A tryptophan in a loop near the C-terminus was the most distinctive residue of the site on this target, a bacterial MSMEG_0570 family protein. The binder was a nanobody. Nothing was assayed: all structures and effects on binding were model predictions.

Target sequence: MPDVLFDVRWPDGSTQSFYSPSLIVKDYFEAGAQYSLDDFLARTRECMTIADERVRAKYGIGCSESAMTLAGVEYGVRRFTARADAGEPDPGAGKVTVERFRSWGAPPA

Starting nanobody: QLQLVESGGGLVQAGGSMRLSCAASRNTDNYIVGWHRQAPGKQRELVAKIVSFRTTYADSVKGRFTISRDNTKNTVYLQMNSLKVEDTAVYYCAAYEILTRPEYWGQGTQVTVSS

The two are predicted to dock like this:
């Protein structure tokens, strides 16, 4: 079953990569698009639920990687929400950019 | 910091078998772990990877190579069967820590397949 990494840029310009055990994440995000913190979390939660269901359907057991990705996104969203609450503008005003999808170990271009 | 040490390379005749080992300094359950290879004058390519219980192989090695993990020894193996001269390369173990992004690489082990 194909998997993918998605690289994101947080509102402060820092970057992070997340893992999806399914390509379903490509149906929920567009490369280069920006999302609010709340929308990014909502989309991640939905597609990680489906990714876990697909792993269960194919292998008979679920995977911890979907839950790990969701937890990592929740942490990041909570972190940037807290920074906005501590003195920055509206916490939903910051945007997360989904910069690209990539395969770990993909052949060179 | 994760340390990876490859072993098990050497000279083997075409049609033979060899097993590479990648010893990790700690448990790799939260990592993508893979074997890459680089032949002289060629770019490095992923040969096989393991994420949890799920394995993926390059088309050129499917059915001949098997990646496996032994968590009691913190070791990932690459069993290589039906070896061909074109499998000659330096084989590298690499690990990507899910969520924190750093990649860790071993020093490489030479595999030479003679006809």
């Amino acid at each position: 079953m194909p998997d993918v990494l998605f690289d994101v840029r947080w509102p402060d310009g820092s970057t992070q990569s997340f893992y999806s055990p399914s390509l379903i994440v490509k149906d929920y995000f567009e490369a280069g698009a920006q999302y609010s913190l709340d929308d990014f979390l909502a989309r991640t939660r939905e597609c990680m639920t489906i990714a876990d269901e697909r792993v269960r359907a194919k292998y008979g057991i679920g995977c911890s990687e979907s839950a790990m990705t969701l937890a990592g996104v929740e942490y990041g969203v909570r972190r940037f929400t807290a920074r906005a609450d501590a003195g920055e503008p509206d916490p939903g005003a910051g945007k997360v950019t989904v910069e690209r999808f990539r395969s770990w170990g993909a052949p060179p271009a | 910091q994760l340390q990876l040490v490859e072993s098990g390379g050497g000279l083997v005749q075409a049609g033979g078998s060899m097993r590479l080992s990648c010893a990790a300094s700690r448990n790799t359950d939260n990592y993508i772990v893979g074997w890459h290879r680089q032949a002289p004058g060629k770019q490095r390519e992923l040969v096989a990877k393991i994420v949890s219980f799920r394995t993926t192989y390059a088309d050129s090695v499917k059915g001949r190579f098997t990646i496996s993990r032994d968590n009691t020894k913190n070791t990932v193996y690459l069993q290589m069967n039906s070896l061909k001269v074109e499998d000659t390369a330096v084989y590298y173990c690499a690990a990507y820590e899910i969520l924190t992004r750093p990649e860790y690489w071993g020093q490489g082990t030479q595999v030479t397949v003679s006809s």

Residues were numbered sequentially along each chain, with no antibody scheme. At the start that tryptophan, target W104, was surrounded by binder I32, H36, L46, K49, A94, Y96 and E103. CDR2 reached toward target Y19, Y59, I61 and E65, while CDR3 lay along the strand carrying target Q16 to F18. Each candidate was made by mutating the incumbent, the best nanobody so far, and was compared with it.

The first candidate was N30L, in CDR1, where the asparagine rested against target M68. Predicted binding was essentially unchanged, and the starting design stayed. Leucine met the same methionine, and binder H36 gained contact with target G105. A more hydrophobic side chain apparently added little here.

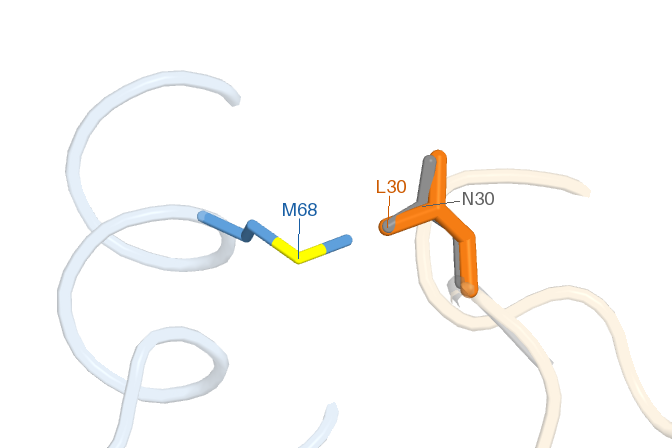
N30L beside target M68, with the old side chain in gray, the new one in orange and the target in blue. Only one of the repeated predictions is pictured each time, with dashes for its possible hydrogen bonds; only those that persist from model to model count as bonds in the text.

V33M/K49L changed a CDR1 valine that grazed target W104 and a CDR2 lysine that lay against that ring and formed a salt bridge with target D3. The pair was predicted to impair binding severely. No reliable bound arrangement emerged, so there were no new contacts to read. Loss of the salt bridge was a plausible cause, as was crowding by the longer methionine.

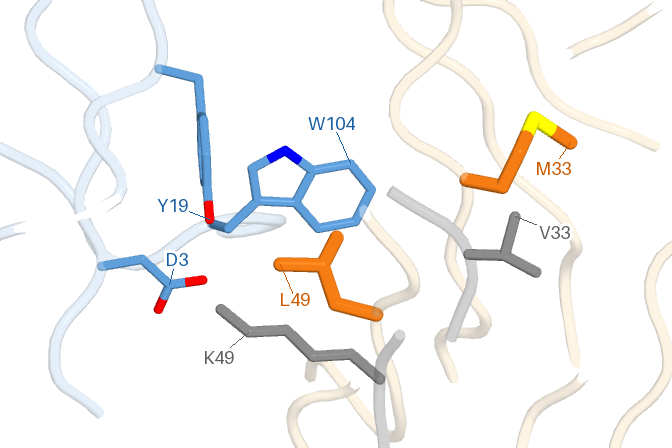
V33M and K49L with target D3, Y19 and W104.

In CDR3, L99G/E103F replaced a leucine that touched target F18 and M68 and made a backbone hydrogen bond to target Q16, along with a glutamate hydrogen-bonded to target W104. The model predicted impaired binding. G99 kept only the backbone bond, while F103 leaned on the tryptophan without bonding to it. Lost nonpolar contact, the lost hydrogen bond or both may have outweighed new contacts between binder Y96 and target S17.

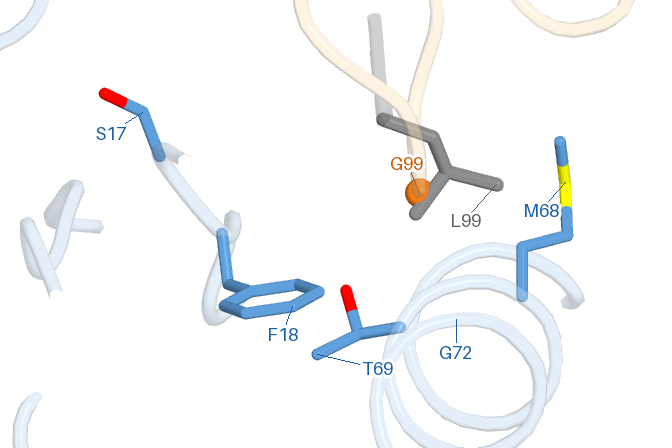
L99G with target S17, F18, M68, T69 and G72.

Next came I32F/V51T/Y96F. The isoleucine had contacted target Y19 and W104, the valine target Y19 and E65, and the tyrosine target L5 and W104. A large impairment of binding was predicted, and the nanobody could not be placed with confidence. A phenyl ring at position 32 may have been too bulky beside the target's aromatic residues, but no single mutation could be blamed.

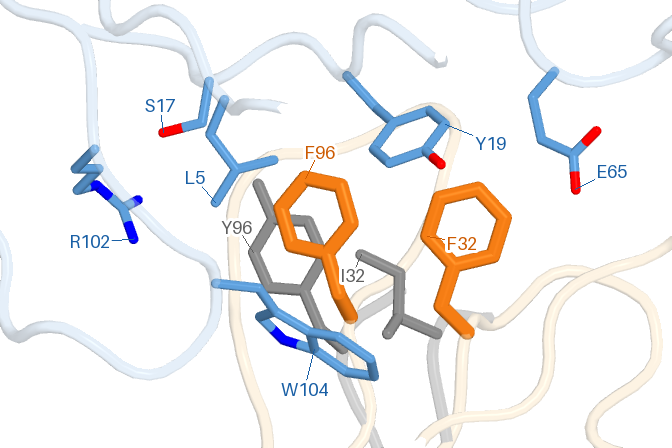
I32F and Y96F among target L5, Y19, E65 and W104.

N30G removed the side chain that sat against target M68. It was predicted to improve binding and became the incumbent. Glycine only brushed the methionine, and binder H36 now reached target G105. That contact had also appeared with N30L, to no benefit, so the contacts did not explain the gain. Glycine's backbone freedom may have helped CDR1 settle.

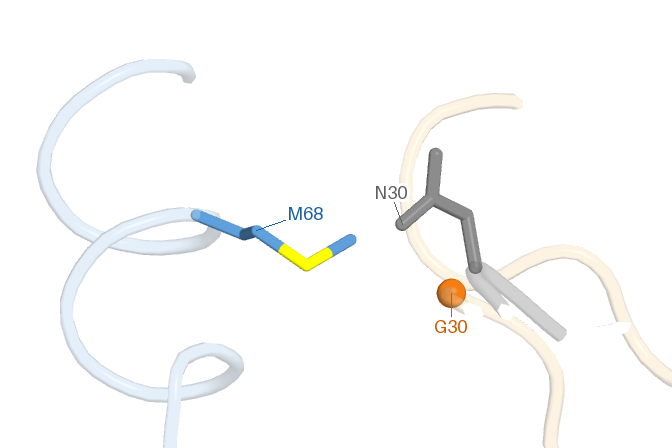
N30G next to target M68.

G30N/R101G restored the asparagine beside target M68 and removed a CDR3 arginine that hydrogen-bonded to target T15 and lay along target Q16 and S17. Predicted binding improved, and this candidate took over. G101 made no lasting contact, but binder L99 gained a backbone hydrogen bond to target Q16 and contact with target F18 relative to the previous incumbent. Since the design now differed from the start only by R101G, that mutation earned the credit. The arginine's contacts were perhaps worth less than a more flexible loop.

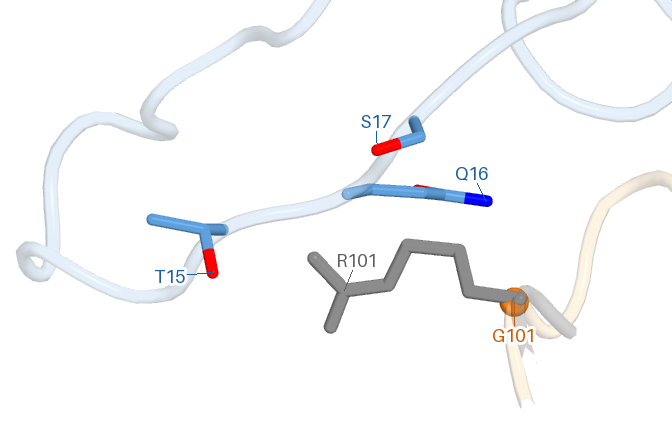
R101G with target T15, Q16 and S17.

S52R/F53L/L99I altered a serine at the edge of target E65, a phenylalanine set against target V55, Y59 and I61, and the leucine engaging target Q16, F18 and M68. Together they were predicted to impair binding sharply. R52 formed a salt bridge with target E65 and a hydrogen bond to target S64, but L53 scarcely reached target I61 and I99 kept only target M68. The new polar bonds seemingly could not offset thinner packing in both loops.

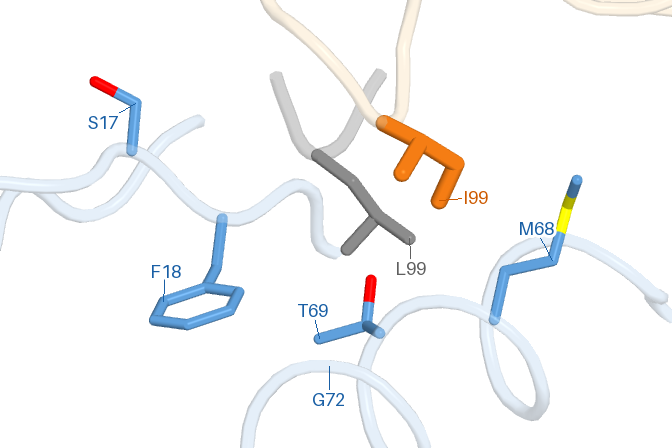
L99I with target S17, F18, M68, T69 and G72.

Both residues changed in N30Q/L99W touched target M68, and the leucine also met target Q16 and F18. This candidate was predicted to impair binding. Q30 found no stable partner, W99 retained only the methionine, and binder I98 lost its own contact with it. The bulky indole may have displaced the loop, although the glutamine could also have contributed.

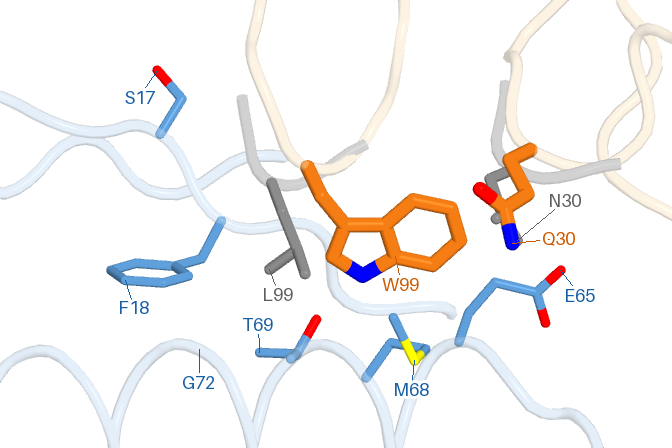
N30Q and L99W around target F18, E65 and M68.

F53V shrank the CDR2 residue that covered target V55, Y59 and I61. The model saw no appreciable change in binding, and the incumbent stood. Valine touched only target I61, which suggested that the ring's wider reach was dispensable.

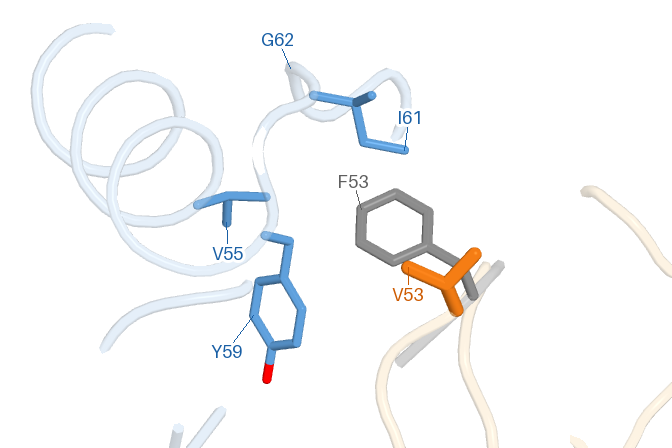
F53V facing target V55, Y59, I61 and G62.

D29Y/N30G/F53D replaced an aspartate that skimmed target E65, the asparagine on target M68 and the phenylalanine on target V55, Y59 and I61. The prediction was for impaired binding. Y29 hydrogen-bonded to target S64 and met target M68, but D53 held no contact, and hydrogen bonds from binder R54 to target Y19 and from binder L99 to target Q16 disappeared. A carboxylate facing a nonpolar patch was a likely liability, though it was not tested alone.

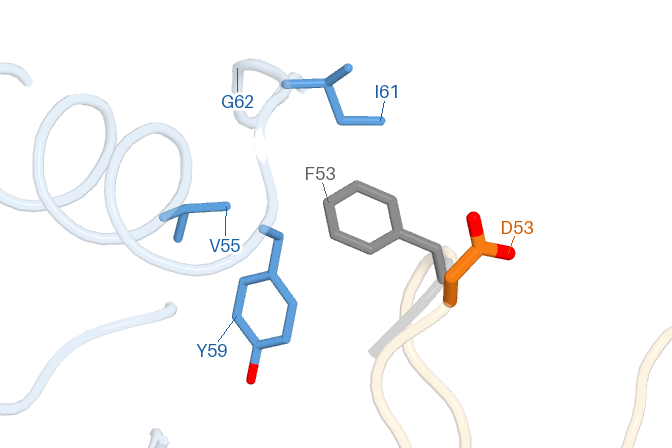
F53D facing target V55, Y59, I61 and G62.

In D29E/Y96F/P102T, the aspartate had been marginally in contact with target E65, the tyrosine lay on target W104, and the proline had no regular partner. The combination was predicted to improve binding and was carried forward. F96 contacted target L5, S17 and W104, while E29 and T102 made no steady contact. CDR3 also shifted: binder T100 took over the backbone bond to target Q16, and binder L99 left target F18 for A71. Dropping the hydroxyl may have seated the ring better, or removing proline may have freed the loop; the effects could not be separated.

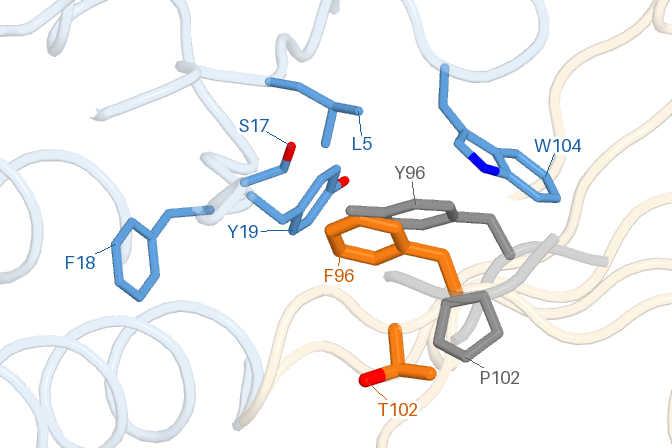
Y96F and P102T with target L5, S17, F18, Y19 and W104.

E103F, now on its own, replaced the glutamate hydrogen-bonded to target W104. It was predicted to impair binding. The new ring touched target L5 and W104, but the hydrogen bond was gone and binder A94 lost contact with the tryptophan. An acceptor for the indole NH appeared more useful here than extra nonpolar surface.

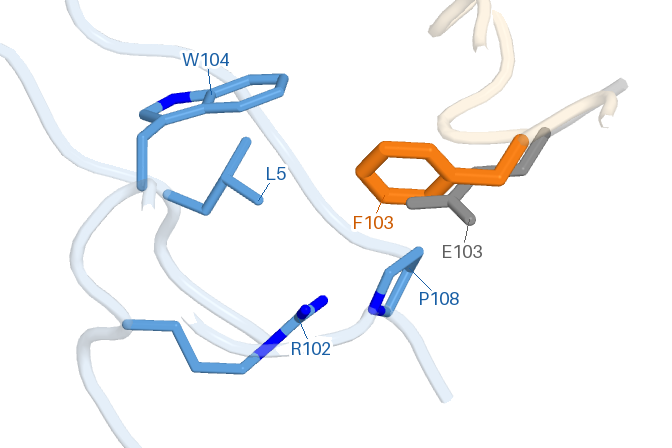
E103F near target L5, R102, W104 and P108.

F96V put a small branched side chain in place of the ring lying against target L5, S17 and W104. Modelled binding was impaired. Valine reached only the tryptophan, and binder L99 came away from target M68. The position probably needed something as large as an aromatic ring to fill the space.

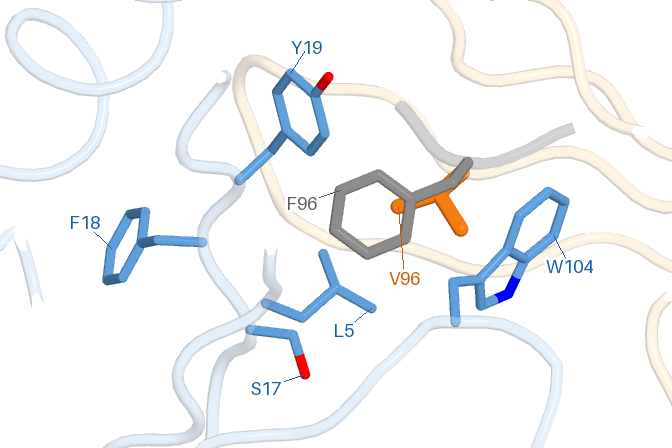
F96V with target L5, S17, F18, Y19 and W104.

L99Y/G101S changed the leucine now on target M68 and A71 and the glycine just within reach of target S17. The predicted effect on binding was neutral, so neither was kept. Y99 extended to target G72, and S101 hydrogen-bonded to target Q16 and the backbone of S17. Binder T100 lost its bond to target Q16, however, so gains and losses may have cancelled.

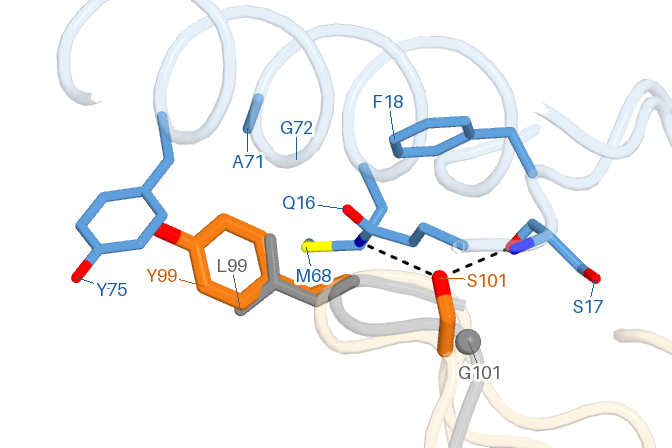
L99Y and G101S with target Q16, S17, M68, A71 and G72.

S52K/F53L/L99W involved the serine bordering target E65, the phenylalanine on target Y59 and I61, and the leucine on target M68 and A71. These mutations were predicted to impair binding. K52 hydrogen-bonded to target S64, but L53 hardly met target I61 and W99 lacked the contact with target A71. A poor fit for tryptophan would agree with N30Q/L99W, though neither candidate isolated it.

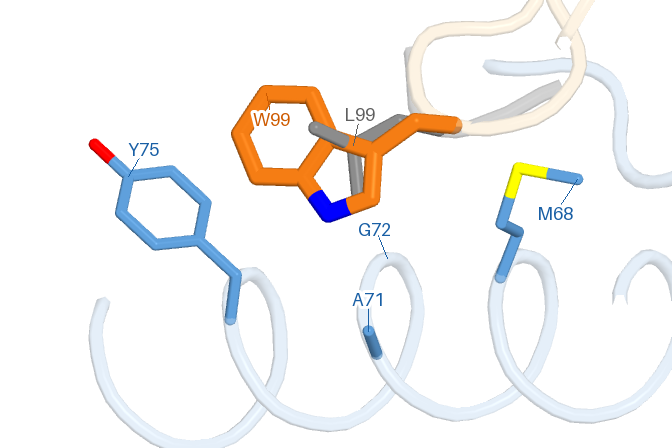
L99W against target M68, A71, G72 and Y75.

N30G/G101T took away the asparagine on target M68 and added a side chain where glycine grazed target S17. Predicted binding stayed about level, leaving the incumbent in place. T101 hydrogen-bonded to target Q16 and lay along target Q16 to F18. Meanwhile binder R54 lost its bond to target Y19, binder F96 left target S17, and binder L99 left target A71. These losses may have offset the gains, and the earlier benefit of N30G was not evident in this setting.

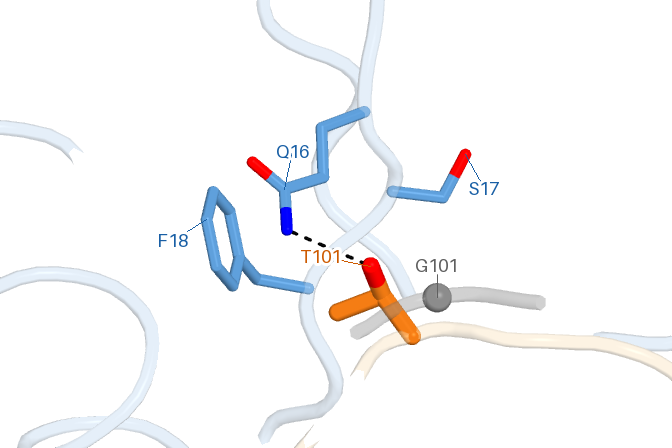
G101T alongside target Q16, S17 and F18.

F53L alone exchanged the ring on target Y59 and I61 for an aliphatic side chain. It was predicted neither to improve nor to impair binding noticeably, and was not adopted. Leucine kept contact with target I61, although binder R54 lost its bond to target Y19. As with valine, a smaller hydrophobic residue seemed sufficient, so the earlier setbacks involving F53L probably depended on the accompanying mutations at positions 52 and 99.

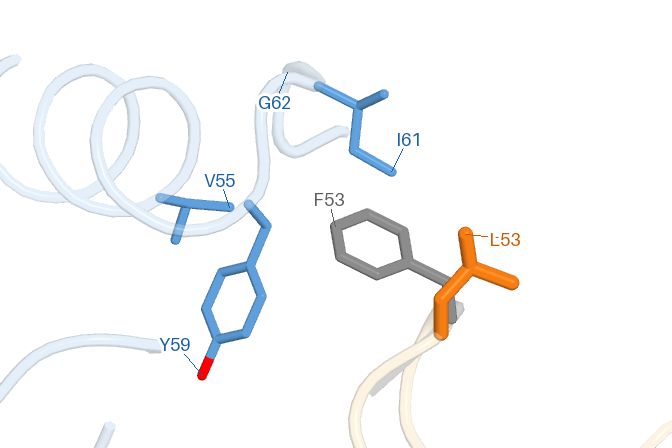
F53L facing target V55, Y59, I61 and G62.

The best design overall carried D29E/Y96F/R101G/P102T. These mutations were predicted to improve binding greatly over the start, and the interface was modelled with confidence.

Final nanobody: QLQLVESGGGLVQAGGSMRLSCAASRNTENYIVGWHRQAPGKQRELVAKIVSFRTTYADSVKGRFTISRDNTKNTVYLQMNSLKVEDTAVYYCAAFEILTGTEYWGQGTQVTVSS

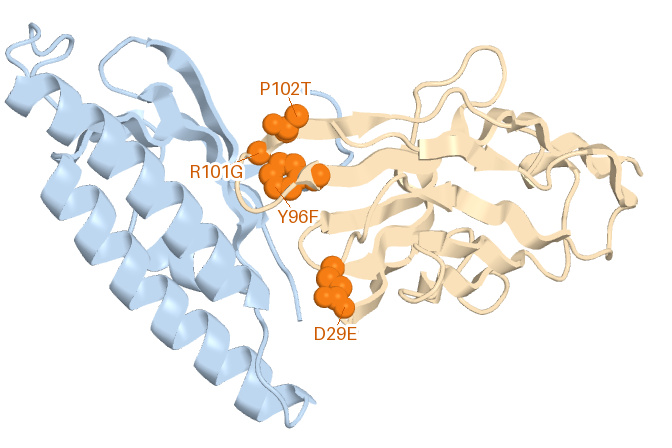
The whole final complex, with the target in pale blue, the binder in pale orange and the side chains that differ from the start as orange spheres.

Taken together, the predictions favored a binder that enclosed target W104, with an aromatic ring at position 96, phenylalanine in the best design, and a hydrogen-bond acceptor such as glutamate at 103. Binder I32, H36, L46, A94 and K49 completed the enclosure, with the lysine also pairing with target D3. Binder V51, R54 and I98 engaged target Y19 and E65, although their individual contributions were untested.

Elsewhere the model favored a hydrophobic residue at binder position 53 against target I61, where phenylalanine, valine and leucine performed similarly. Leucine suited position 99 against the helix bearing target M68 and A71, and tyrosine was tolerated there alongside S101. Glycine was preferred to arginine at 101, with serine and threonine tolerated in combinations, while position 30 did not need a side chain.

The predictions argued against shrinking binder F96 to valine or trading E103 for phenylalanine. On the weaker evidence of combined mutations, they also disfavored V33M/K49L, I32F with V51T, a long cationic residue at 52, aspartate at 53, and glycine, isoleucine or tryptophan at 99. Added hydrogen bonds at the rim brought no predicted gain when existing contacts were lost along the way.